Designing an antibody against an ArnR1-like winged helix-turn-helix protein

The target is an ArnR1-like winged helix-turn-helix domain-containing protein from the TACK group.

Target sequence: MSAVVDETHAVARKILARLSVEPLHVRDVWKLAVQDSCGVRKAVTVFYWLRDQGFIRKTCQDYCAPYELTEKGRHFYIALN

Starting antibody Fv, numbered sequentially along each chain: VH: QVQLQESGPGLVAPSQSLSITCTVSGFSLTSLPVNWVRQPPGKGLEWLGMIWEGGTTNYNSALKSRLSISKDNSKSQVFLKMNSLHTDDTARYYCARDFAEIMDYWGQGTTLTVSS VL: DIVLTQSPASLSASVGETVTITCRASGNIKKSVAWYQQKQGKSPQLLVYYASLLEDGVPSRFSGSGSGTQYSLKINSLQPDDFGSYYCQHSYYNALTFGGGTKLEIK

A model of the two together, with the target as the first chain:
């Protein structure tokens, strides 16, 4: 498994761990990245990747609503642990 | 490799409508929002509005009645339309990619002059 | 809804000086502020986001700071390439707004 895939999954696991506690806005990912000493652009890129994979989604149809885990996302998080 | 490029009519008469196209590459319009910003000669930046990846729009409240933003995801194009032009609408018009609520890539801008 | 007031509106300084530009918000914006540089005839370029984080490739002589309603961009040891206009920006939910700008001119 490539180092790039391992790093992406490590960042994804951190994001999903926070989402298992509470919904997040994309700007909250900046705080997470700073706190965990990972690259901020990498963290936001992985966050959007999680959305595109269907692992997270907005909590309601209002466009600025925070994101939450989907059922598919919960299964993916379990698989990463 | 992310690029945005604006194209528009350049010169338009008052009371007519403006249509400017932003063509993007290096990212998908289904993934990230795009903002529109203008700058009158010698003046500051003014946010006009945005279109989200899902197609929802938000507008500057002062201009909302005259603005429309739309897109064609398959052509990688975002459209800005402004009705009832005044000479005060003379400005350089930019599109910019929204990445986590900031504008990290900007087009070169296109100048609109509204004059008789 | 949120108004950003930049000061000063214009500033003359010499190469090698240190300058500070301020951005005051009409309400608590919780560090949701970015700073942009615009050189004459060019598009704006992102310098700082989330009040204090530098965009990749931005020299370390630029720094952002602040919290609540008060934010600053500091430029240490001015270089000739730093002259131009600077804008703060707030993005919070359904709105984006810019400060009025600060022109930084060579003395």
């Amino acid at each position: 498994m490539s180092a790039v895939v391992d790093e992406t999954h490590a960042v994804a696991r951190k994001i999903l761990a926070r989402l298992s506690v509470e919904p997040l806005h994309v700007r909250d990912v900046w705080k997470l990245a700073v706190q965990d000493s990972c690259g901020v652009r990498k963290a936001v890129t992985v966050f959007y990747w999680l959305r595109d994979q269907g692992f997270i989604r907005k909590t309601c149809q209002d466009y600025c609503a925070p994101y939450e885990l989907t059922e598919k996302g919960r299964h993916f998080y379990i698989a990463l642990n | 490799q992310v690029q945005l490029q604006e194209s528009g009519p350049g010169l338009v008469a008052p009371s007519q409508s403006l249509s400017i196209t932003c063509t993007v590459s290096g990212f998908s319009l289904t993934s990230l929002p795009v903002n529109w910003v203008r700058q009158p000669p010698g003046k500051g930046l003014e946010w006009l509005g945005m279109i989200w990846e899902g197609g929802t729009t938000n507008y500057n409240s002062a201009l909302k009645s005259r603005l429309s933003i739309s897109k064609d995801n398959s052509k990688s194009q975002v459209f800005l339309k402004m009705n009832s032009l005044h000479t005060d609408d003379t400005a350089r018009y930019y599109c910019a990619r929204d990445f986590a609520e900031i504008m990290d890539y900007w087009g070169q801008g296109t100048t609109l002059t509204v004059s008789s | 809804d949120i108004v950003l007031t930049q000061s000063p509106a214009s500033l003359s300084a010499s190469v090698g000086e240190t300058v500070t530009i301020t951005c005051r918000a009409s309400g608590n914006i919780k560090k949701s502020v970015a700073w942009y540089q615009q050189k004459q005839g060019k598009s704006p370029q992102l310098l700082v986001y989330y009040a204090s984080l530098l965009e990749d490739g931005v020299p370390s002589r630029f720094s952002g700071s602040g919290s609540g309603t008060q934010y600053s961009l500091k430029i240490n040891s001015l270089q000739p390439d730093d002259f131009g206009s600077y804008y703060c920006q707030h993005s919070y939910y359904n709105a984006l707004t810019f400060g009025g700008g600060t022109k930084l001119e060579i003395k």

All structures and outcomes here come from computation, and none from experiment.

The first design is VH E53W/G54Y. VH Glu53 forms a salt bridge with target Arg51, while Gly54 has no stable contact. The pair is computed to be neutral, so the starting design stays. Trp53 lies against Arg51 and Tyr54 reaches target Lys58 and Gln61, so new packing may just offset the lost charge pair.

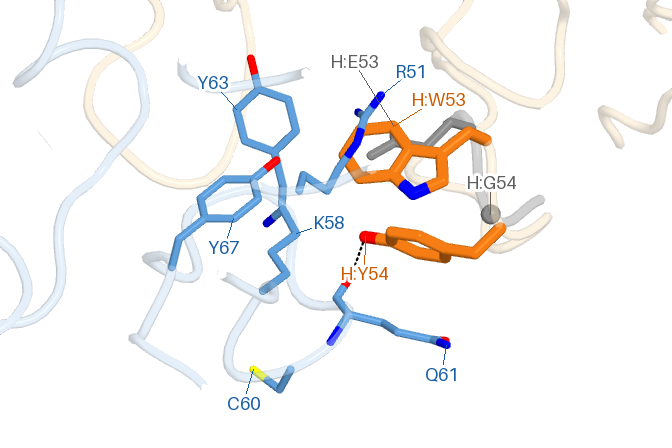
VH E53W/G54Y near target Arg51, Lys58 and Gln61, with old side chains in gray, new ones in orange and target residues in blue. Dashes in these pictures mark polar contacts in a single prediction; only those that persist from model to model count as bonds in the text.

VH D104G with VL E55T replaces two acids that each form a salt bridge with target Arg41. This is computed to be strongly unfavorable. No reliable binding pose emerges, which suggests that Arg41 needs at least one acidic partner.

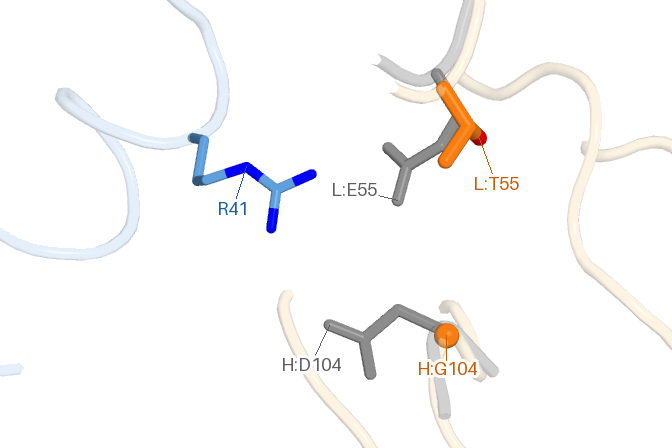
VH D104G and VL E55T with target Arg41.

In VL L53M/Y92K, the original leucine rests on target Val34 and the tyrosine makes no lasting contact. The result is computed to be unfavorable. Met53 only grazes target Val34 and Val40, and Lys92 finds no partner. Looser hydrophobic packing may be the cost, though the lysine could contribute too.

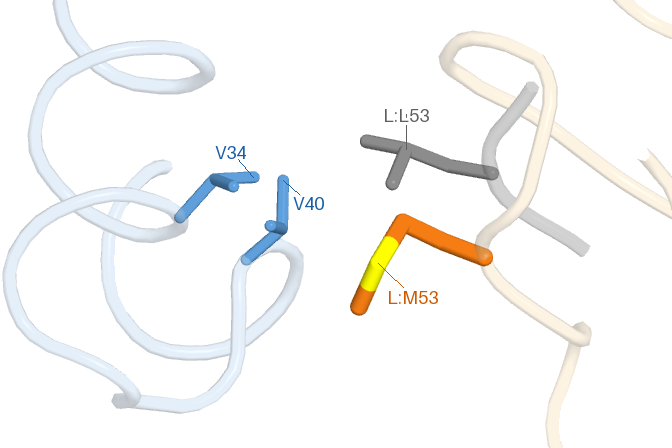
VL L53M beside target Val34 and Val40.

Next, VH N58Y and VL L96Q change two residues that have no consistent contact with the target. Together they are computed to be favorable, giving a new best design so far. VL Gln96 packs against target Tyr63, and VH Tyr58 brushes target Gln61. Hydrogen bonds also appear from VL Asn94 to the Tyr63 backbone and from VH Ser31 to target Asp52. The gain plausibly comes from a closer hold on the target loop around Tyr63.

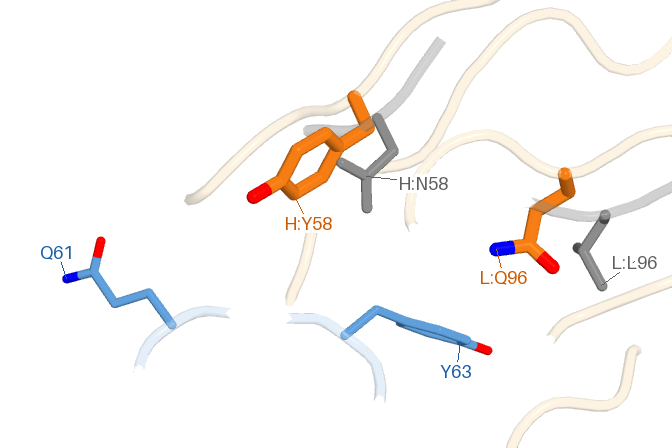
VL L96Q and VH N58Y with target Gln61 and Tyr63.

VH F99E with VL Y50Q replaces two aromatics. VH Phe99, in CDR-H3, lies against target Arg41, Val44 and Tyr48, and VL Tyr50 against target Arg27, Trp30 and Lys31. The computed effect is strongly unfavorable. Glu99 gains a salt bridge to Arg41 and still touches Val44 and Tyr48, while Gln50 retains only Trp30. A carboxylate is probably a poor substitute for a ring on this partly hydrophobic helix face, even with an arginine to pair with.

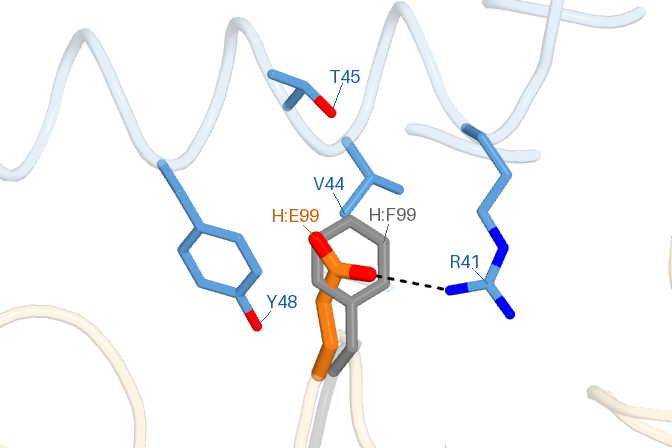
VH F99E among target Arg41, Val44, Thr45 and Tyr48.

VH F99A/A100W moves the bulk one position along CDR-H3. Next to Phe99 and its helix contacts, VH Ala100 sits against target Trp30 and Val44 and hydrogen-bonds through its backbone to target Tyr48. The design is computed to be highly unfavorable, and the complex cannot be modelled with confidence. Losing the ring may leave a gap, and tryptophan may not fit where alanine did.

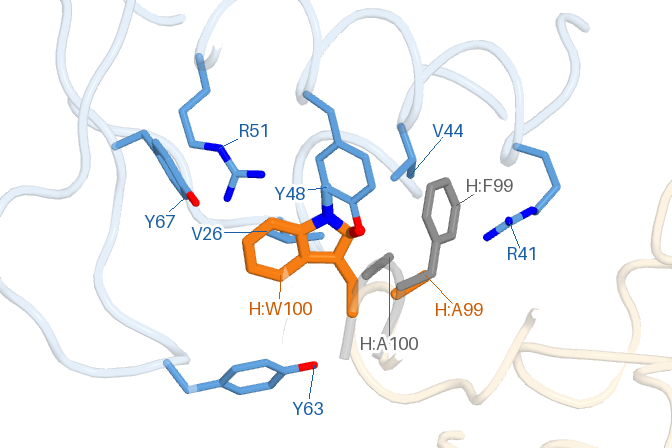
VH F99A/A100W with target Val26, Arg41, Val44 and Tyr48.

VL Y50Q returns, now with VH S31G. VL Tyr50 covers target Arg27, Trp30 and Lys31, while VH Ser31 hydrogen-bonds to target Asp52 and, through its backbone, to target Arg51. There is essentially no computed change, and neither substitution is kept. Gly31 preserves the backbone bond, and Gln50 packs on Arg27 and Trp30. Since Y50Q is tolerated here, F99E is the likelier cause of the earlier loss.

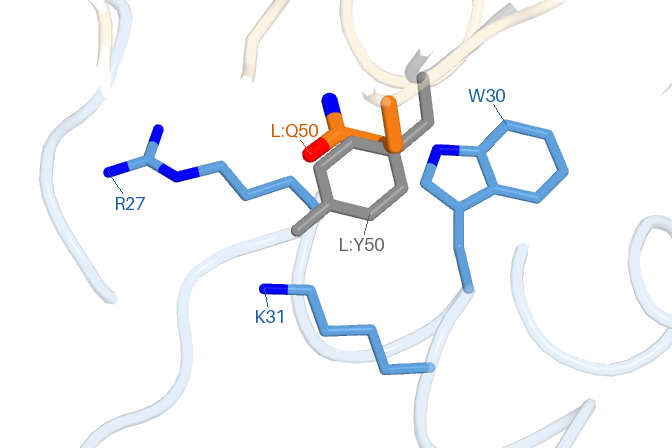
VL Y50Q beside target Arg27, Trp30 and Lys31.

VH E101S/I102S shortens two CDR-H3 side chains: Glu101, which here touches target Val26 and Tyr63, and Ile102, which rests on target Trp30. This is computed to be unfavorable. The serines reach only Tyr63, Ser102 just faintly, and VH Ala100 and VL Tyr49 also lose Trp30. Small polar residues seem to leave the target's tryptophan poorly covered.

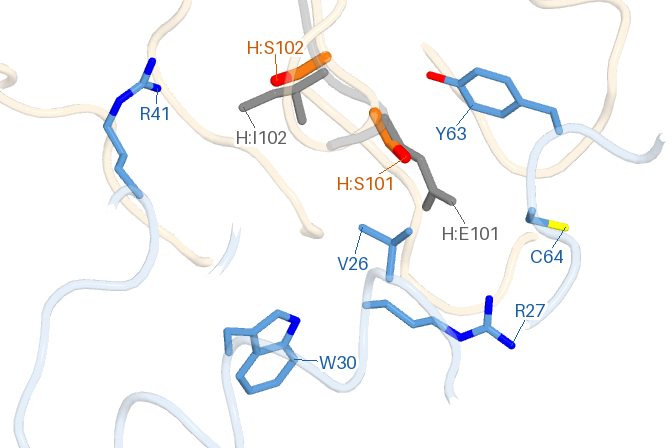
VH E101S/I102S with target Val26, Arg27, Trp30 and Tyr63.

VH W52K and VL N94P both face the target loop, where VH Trp52 spans Gln61, Asp62 and Tyr63, and VL Asn94 hydrogen-bonds to the Tyr63 backbone. The pair comes out as unfavorable in the computation. Both new residues touch Tyr63, but Lys52 puts a positive charge near target Lys58, and proline cannot donate a hydrogen bond. VH Asp98 also loses its bond to Tyr63. Repulsion and lost hydrogen bonds could each play a part.

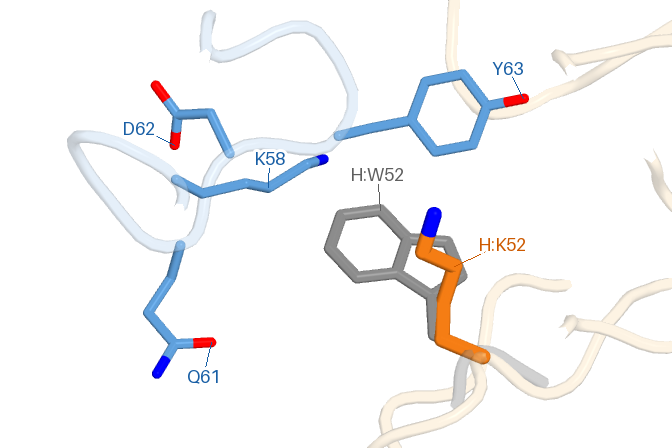
VH W52K near target Lys58, Gln61, Asp62 and Tyr63.

VH S31T/W52L revisits the serine bonded to target Arg51 and Asp52 and the tryptophan lying across target Gln61 to Tyr63. It is computed to be favorable and becomes the best design so far. Thr31 keeps just the backbone bond to Arg51, and Leu52 packs on Tyr63 alone. VL Gln96 now hydrogen-bonds to Tyr63, and VH Ala100 touches target Val26. A smaller, uncharged residue at VH 52 may let the loop settle better, but the two substitutions cannot be credited separately.

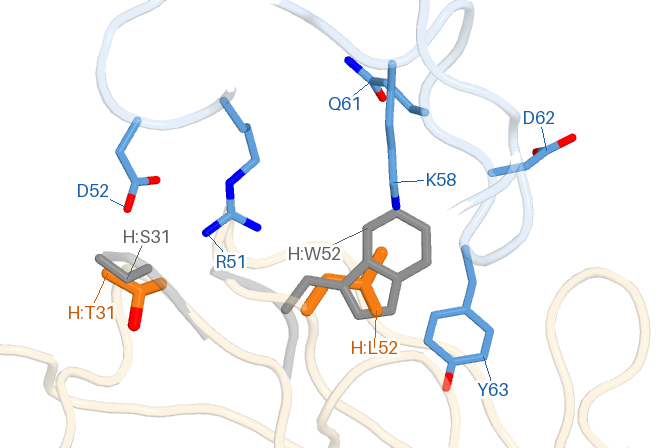
VH S31T/W52L with target Arg51, Asp52, Gln61, Asp62 and Tyr63.

VH F99W with VL Y92H enlarges the ring on target Arg41, Val44 and Tyr48 and replaces a tyrosine with no regular partner. The computed outcome is about even, and the pair is set aside. Trp99 holds the same helix residues, and His92 skims target Cys64. Compared with glutamate and alanine, this suggests that VH 99 needs a large ring and can take either one.

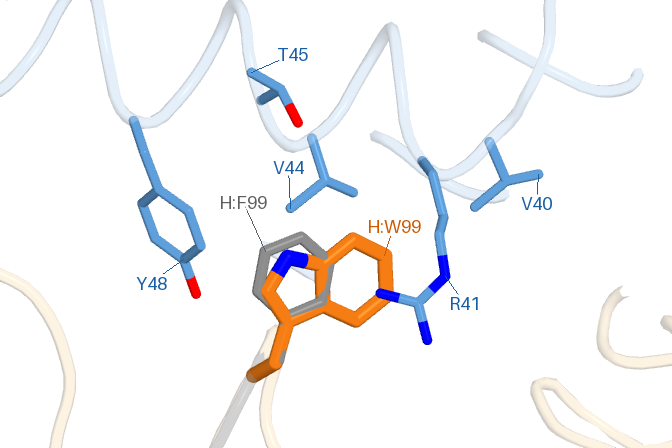
VH F99W against target Arg41, Val44 and Tyr48.

VH E101Q and VL S32E shift a negative charge between the chains. VH Glu101 now forms a salt bridge with target Arg27 while touching target Val26 and Tyr63, and VL Ser32 hydrogen-bonds to the same arginine. The exchange is computed to be neutral and is not kept. Glu32 takes over the salt bridge, while Gln101 hydrogen-bonds to Arg27 and preserves the packing. Arg27 appears to accept an acid from either chain.

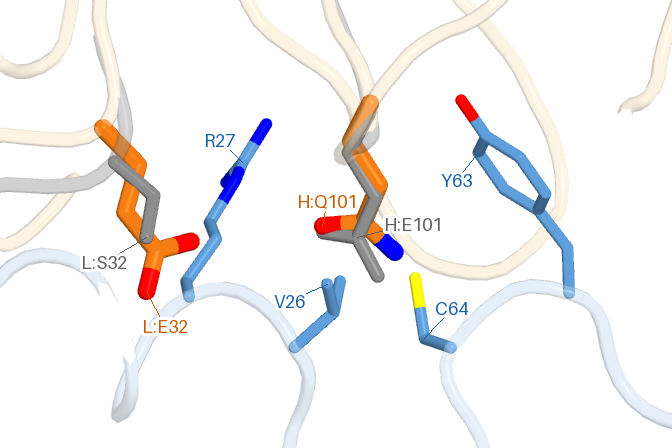
VH E101Q and VL S32E around target Val26, Arg27 and Tyr63.

VH T56I with VL Y93I alters two marginal contacts: VH Thr56 just reaches target Gln61, and VL Tyr93 skims target Asp62, Tyr63 and Cys64. This design is computed to be favorable and takes over as the best so far. Ile56 packs against Gln61, while Ile93 packs against Asp62 and makes backbone-to-backbone hydrogen bonds with Tyr63 and Cys64. VH Glu101 also reaches Cys64. Branched hydrophobic side chains may fit the loop more snugly, letting the main chains meet.

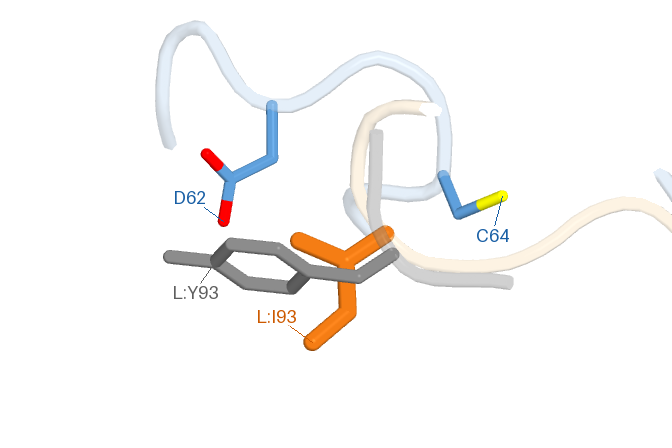
VL Y93I beside target Asp62 and Cys64.

In VL Y49N/E55M, the original framework tyrosine lies on target Trp30 and Val40, and the glutamate pairs with target Arg41. The computed result is little different, so both original residues stay. Asn49 keeps Trp30, and Met55 picks up Val40. The VL salt bridge thus looks dispensable, at least while VH Asp104 remains.

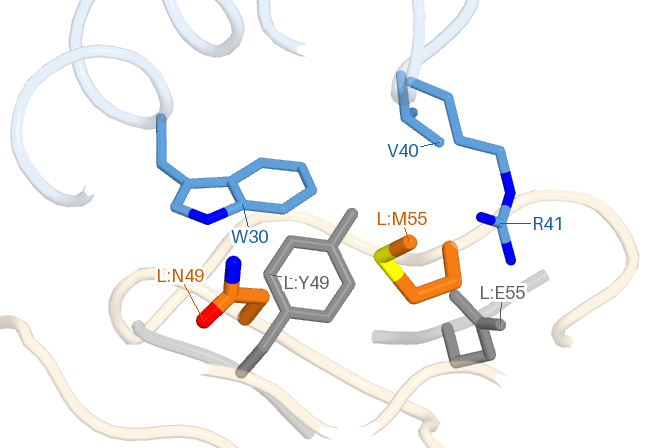
VL Y49N/E55M with target Trp30, Val40 and Arg41.

VH D98E/D104Y changes Asp98, which packs on and hydrogen-bonds to target Tyr63, and Asp104, the VH partner of target Arg41. It is computed to be unfavorable. Glu98 preserves the Tyr63 contacts, and Tyr104 lies against Arg41 with a hydrogen bond. That neutral contact probably falls short of a salt bridge, although the longer Glu98 could also carry a cost.

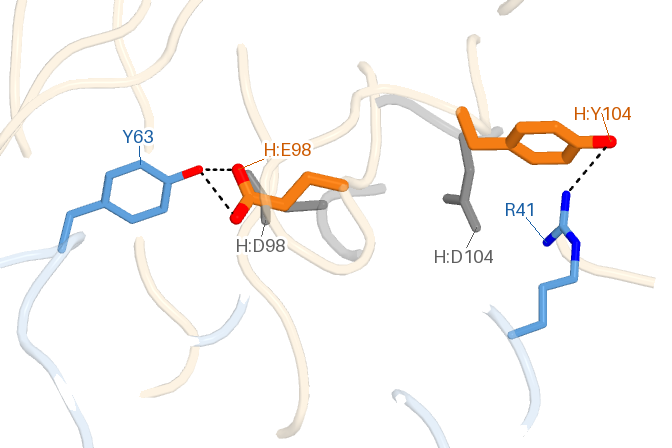
VH D98E/D104Y with target Arg41 and Tyr63.

VH A100I/D104W adds bulk at the alanine tucked against target Trp30, Val44 and Tyr48 and at the aspartate paired with target Arg41. The effect is computed to be very unfavorable. Ile100 keeps Val44 and the backbone bond to Tyr48 but trades Trp30 for target Val26. Trp104 leaves Arg41, as does VH Phe99, and VH Tyr58 loses the target loop. Crowding at VH 100 and the missing charge at VH 104 would both fit the earlier results.

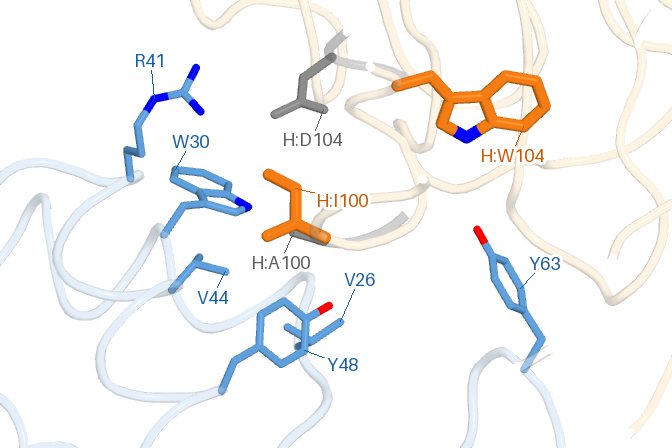
VH A100I/D104W with target Val26, Trp30, Arg41, Val44 and Tyr48.

VH L32K with VL Y92S replaces a leucine resting on target Tyr48 and a tyrosine that grazes target Cys64. A strongly unfavorable effect is computed. Lys32 still touches Tyr48 but brings its charge close to target Arg51. Ser92 makes only glancing contacts, and nearby VL Asn94 loses its hydrogen bonds to target Asp62 and Tyr63. Repulsion and a loosened CDR-L3 are both plausible causes.

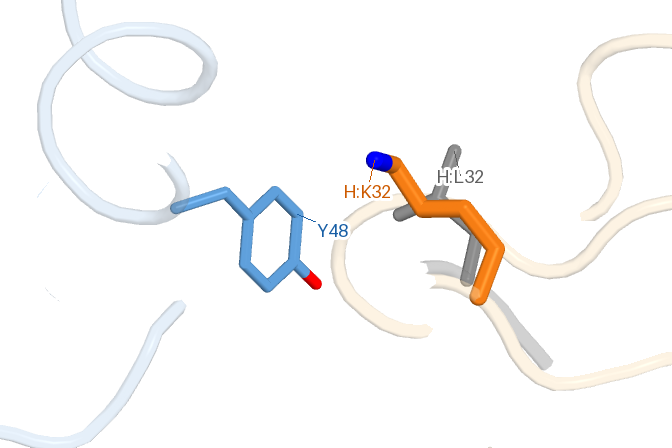
VH L32K beside target Tyr48.

VH T31D is paired with VL N94P. VH Thr31 makes its backbone bond to target Arg51, and VL Asn94 hydrogen-bonds to target Asp62 and the Tyr63 backbone. The combination is computed to be unfavorable. Asp31 keeps its bond but sits near the like charge of target Asp52, while Pro94 only packs on Tyr63. Both designs with this proline lose ground, which suggests that the asparagine's hydrogen bonds matter, though each also introduces a repulsive charge.

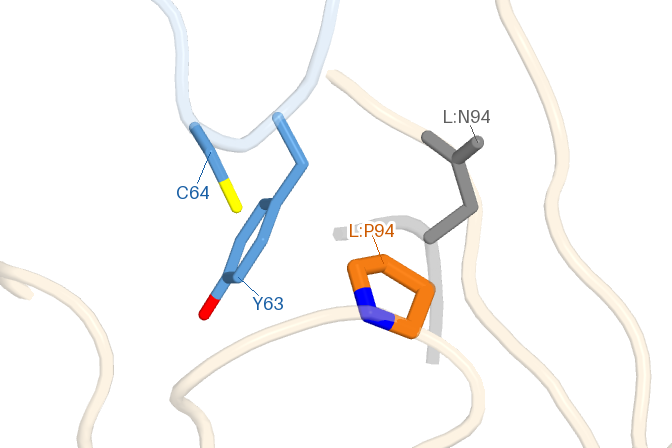
VL N94P near target Tyr63 and Cys64, with the old binder superimposed on the new pose.

The best design overall carries VH S31T/W52L/T56I/N58Y and VL Y93I/L96Q. It is computed to be much more favorable than the start, and its interface is predicted with confidence.

Final sequence: VH: QVQLQESGPGLVAPSQSLSITCTVSGFSLTTLPVNWVRQPPGKGLEWLGMILEGGITYYNSALKSRLSISKDNSKSQVFLKMNSLHTDDTARYYCARDFAEIMDYWGQGTTLTVSS VL: DIVLTQSPASLSASVGETVTITCRASGNIKKSVAWYQQKQGKSPQLLVYYASLLEDGVPSRFSGSGSGTQYSLKINSLQPDDFGSYYCQHSYINAQTFGGGTKLEIK

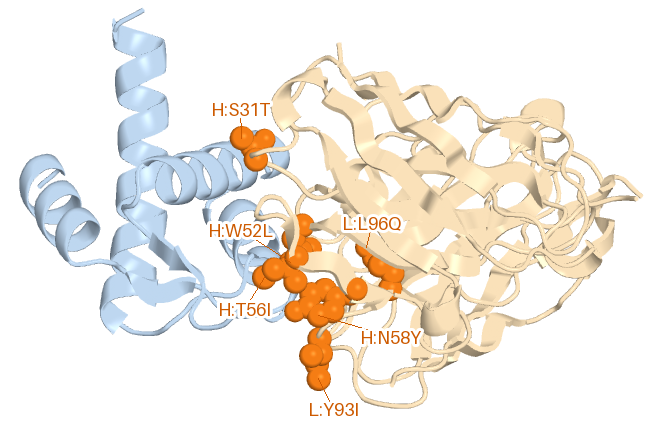
The whole final complex, with the target in pale blue, the binder in pale orange and side chains that differ from the start as orange spheres.

On the target's helices, the predictions favor keeping the CDR-H3 core. That means a large aromatic at VH 99 against Arg41, Val44 and Tyr48, a small residue at VH 100, and a hydrophobic one at VH 102 over Trp30. Leucines at VH 32 and VL 53 cover target Tyr48 and Val34. Target Arg41 is best met by aspartate at VH 104, and target Arg27 by an acid from either chain.

Every computed improvement includes a change facing the target loop from Gln61 to Cys64. Here the predictions favor medium-sized hydrophobic residues at VH 52, VH 56 and VL 93, tyrosine at VH 58, and hydrogen-bonding side chains at VH 98, VL 94 and VL 96.

They argue against lysine near target Arg51 or Lys58, an acid near target Asp52, proline at VL 94, extra bulk at VH 100, and giving up the ring at VH 99 or the charge at VH 104. Because the substitutions all come in pairs, these preferences for single positions remain inferences.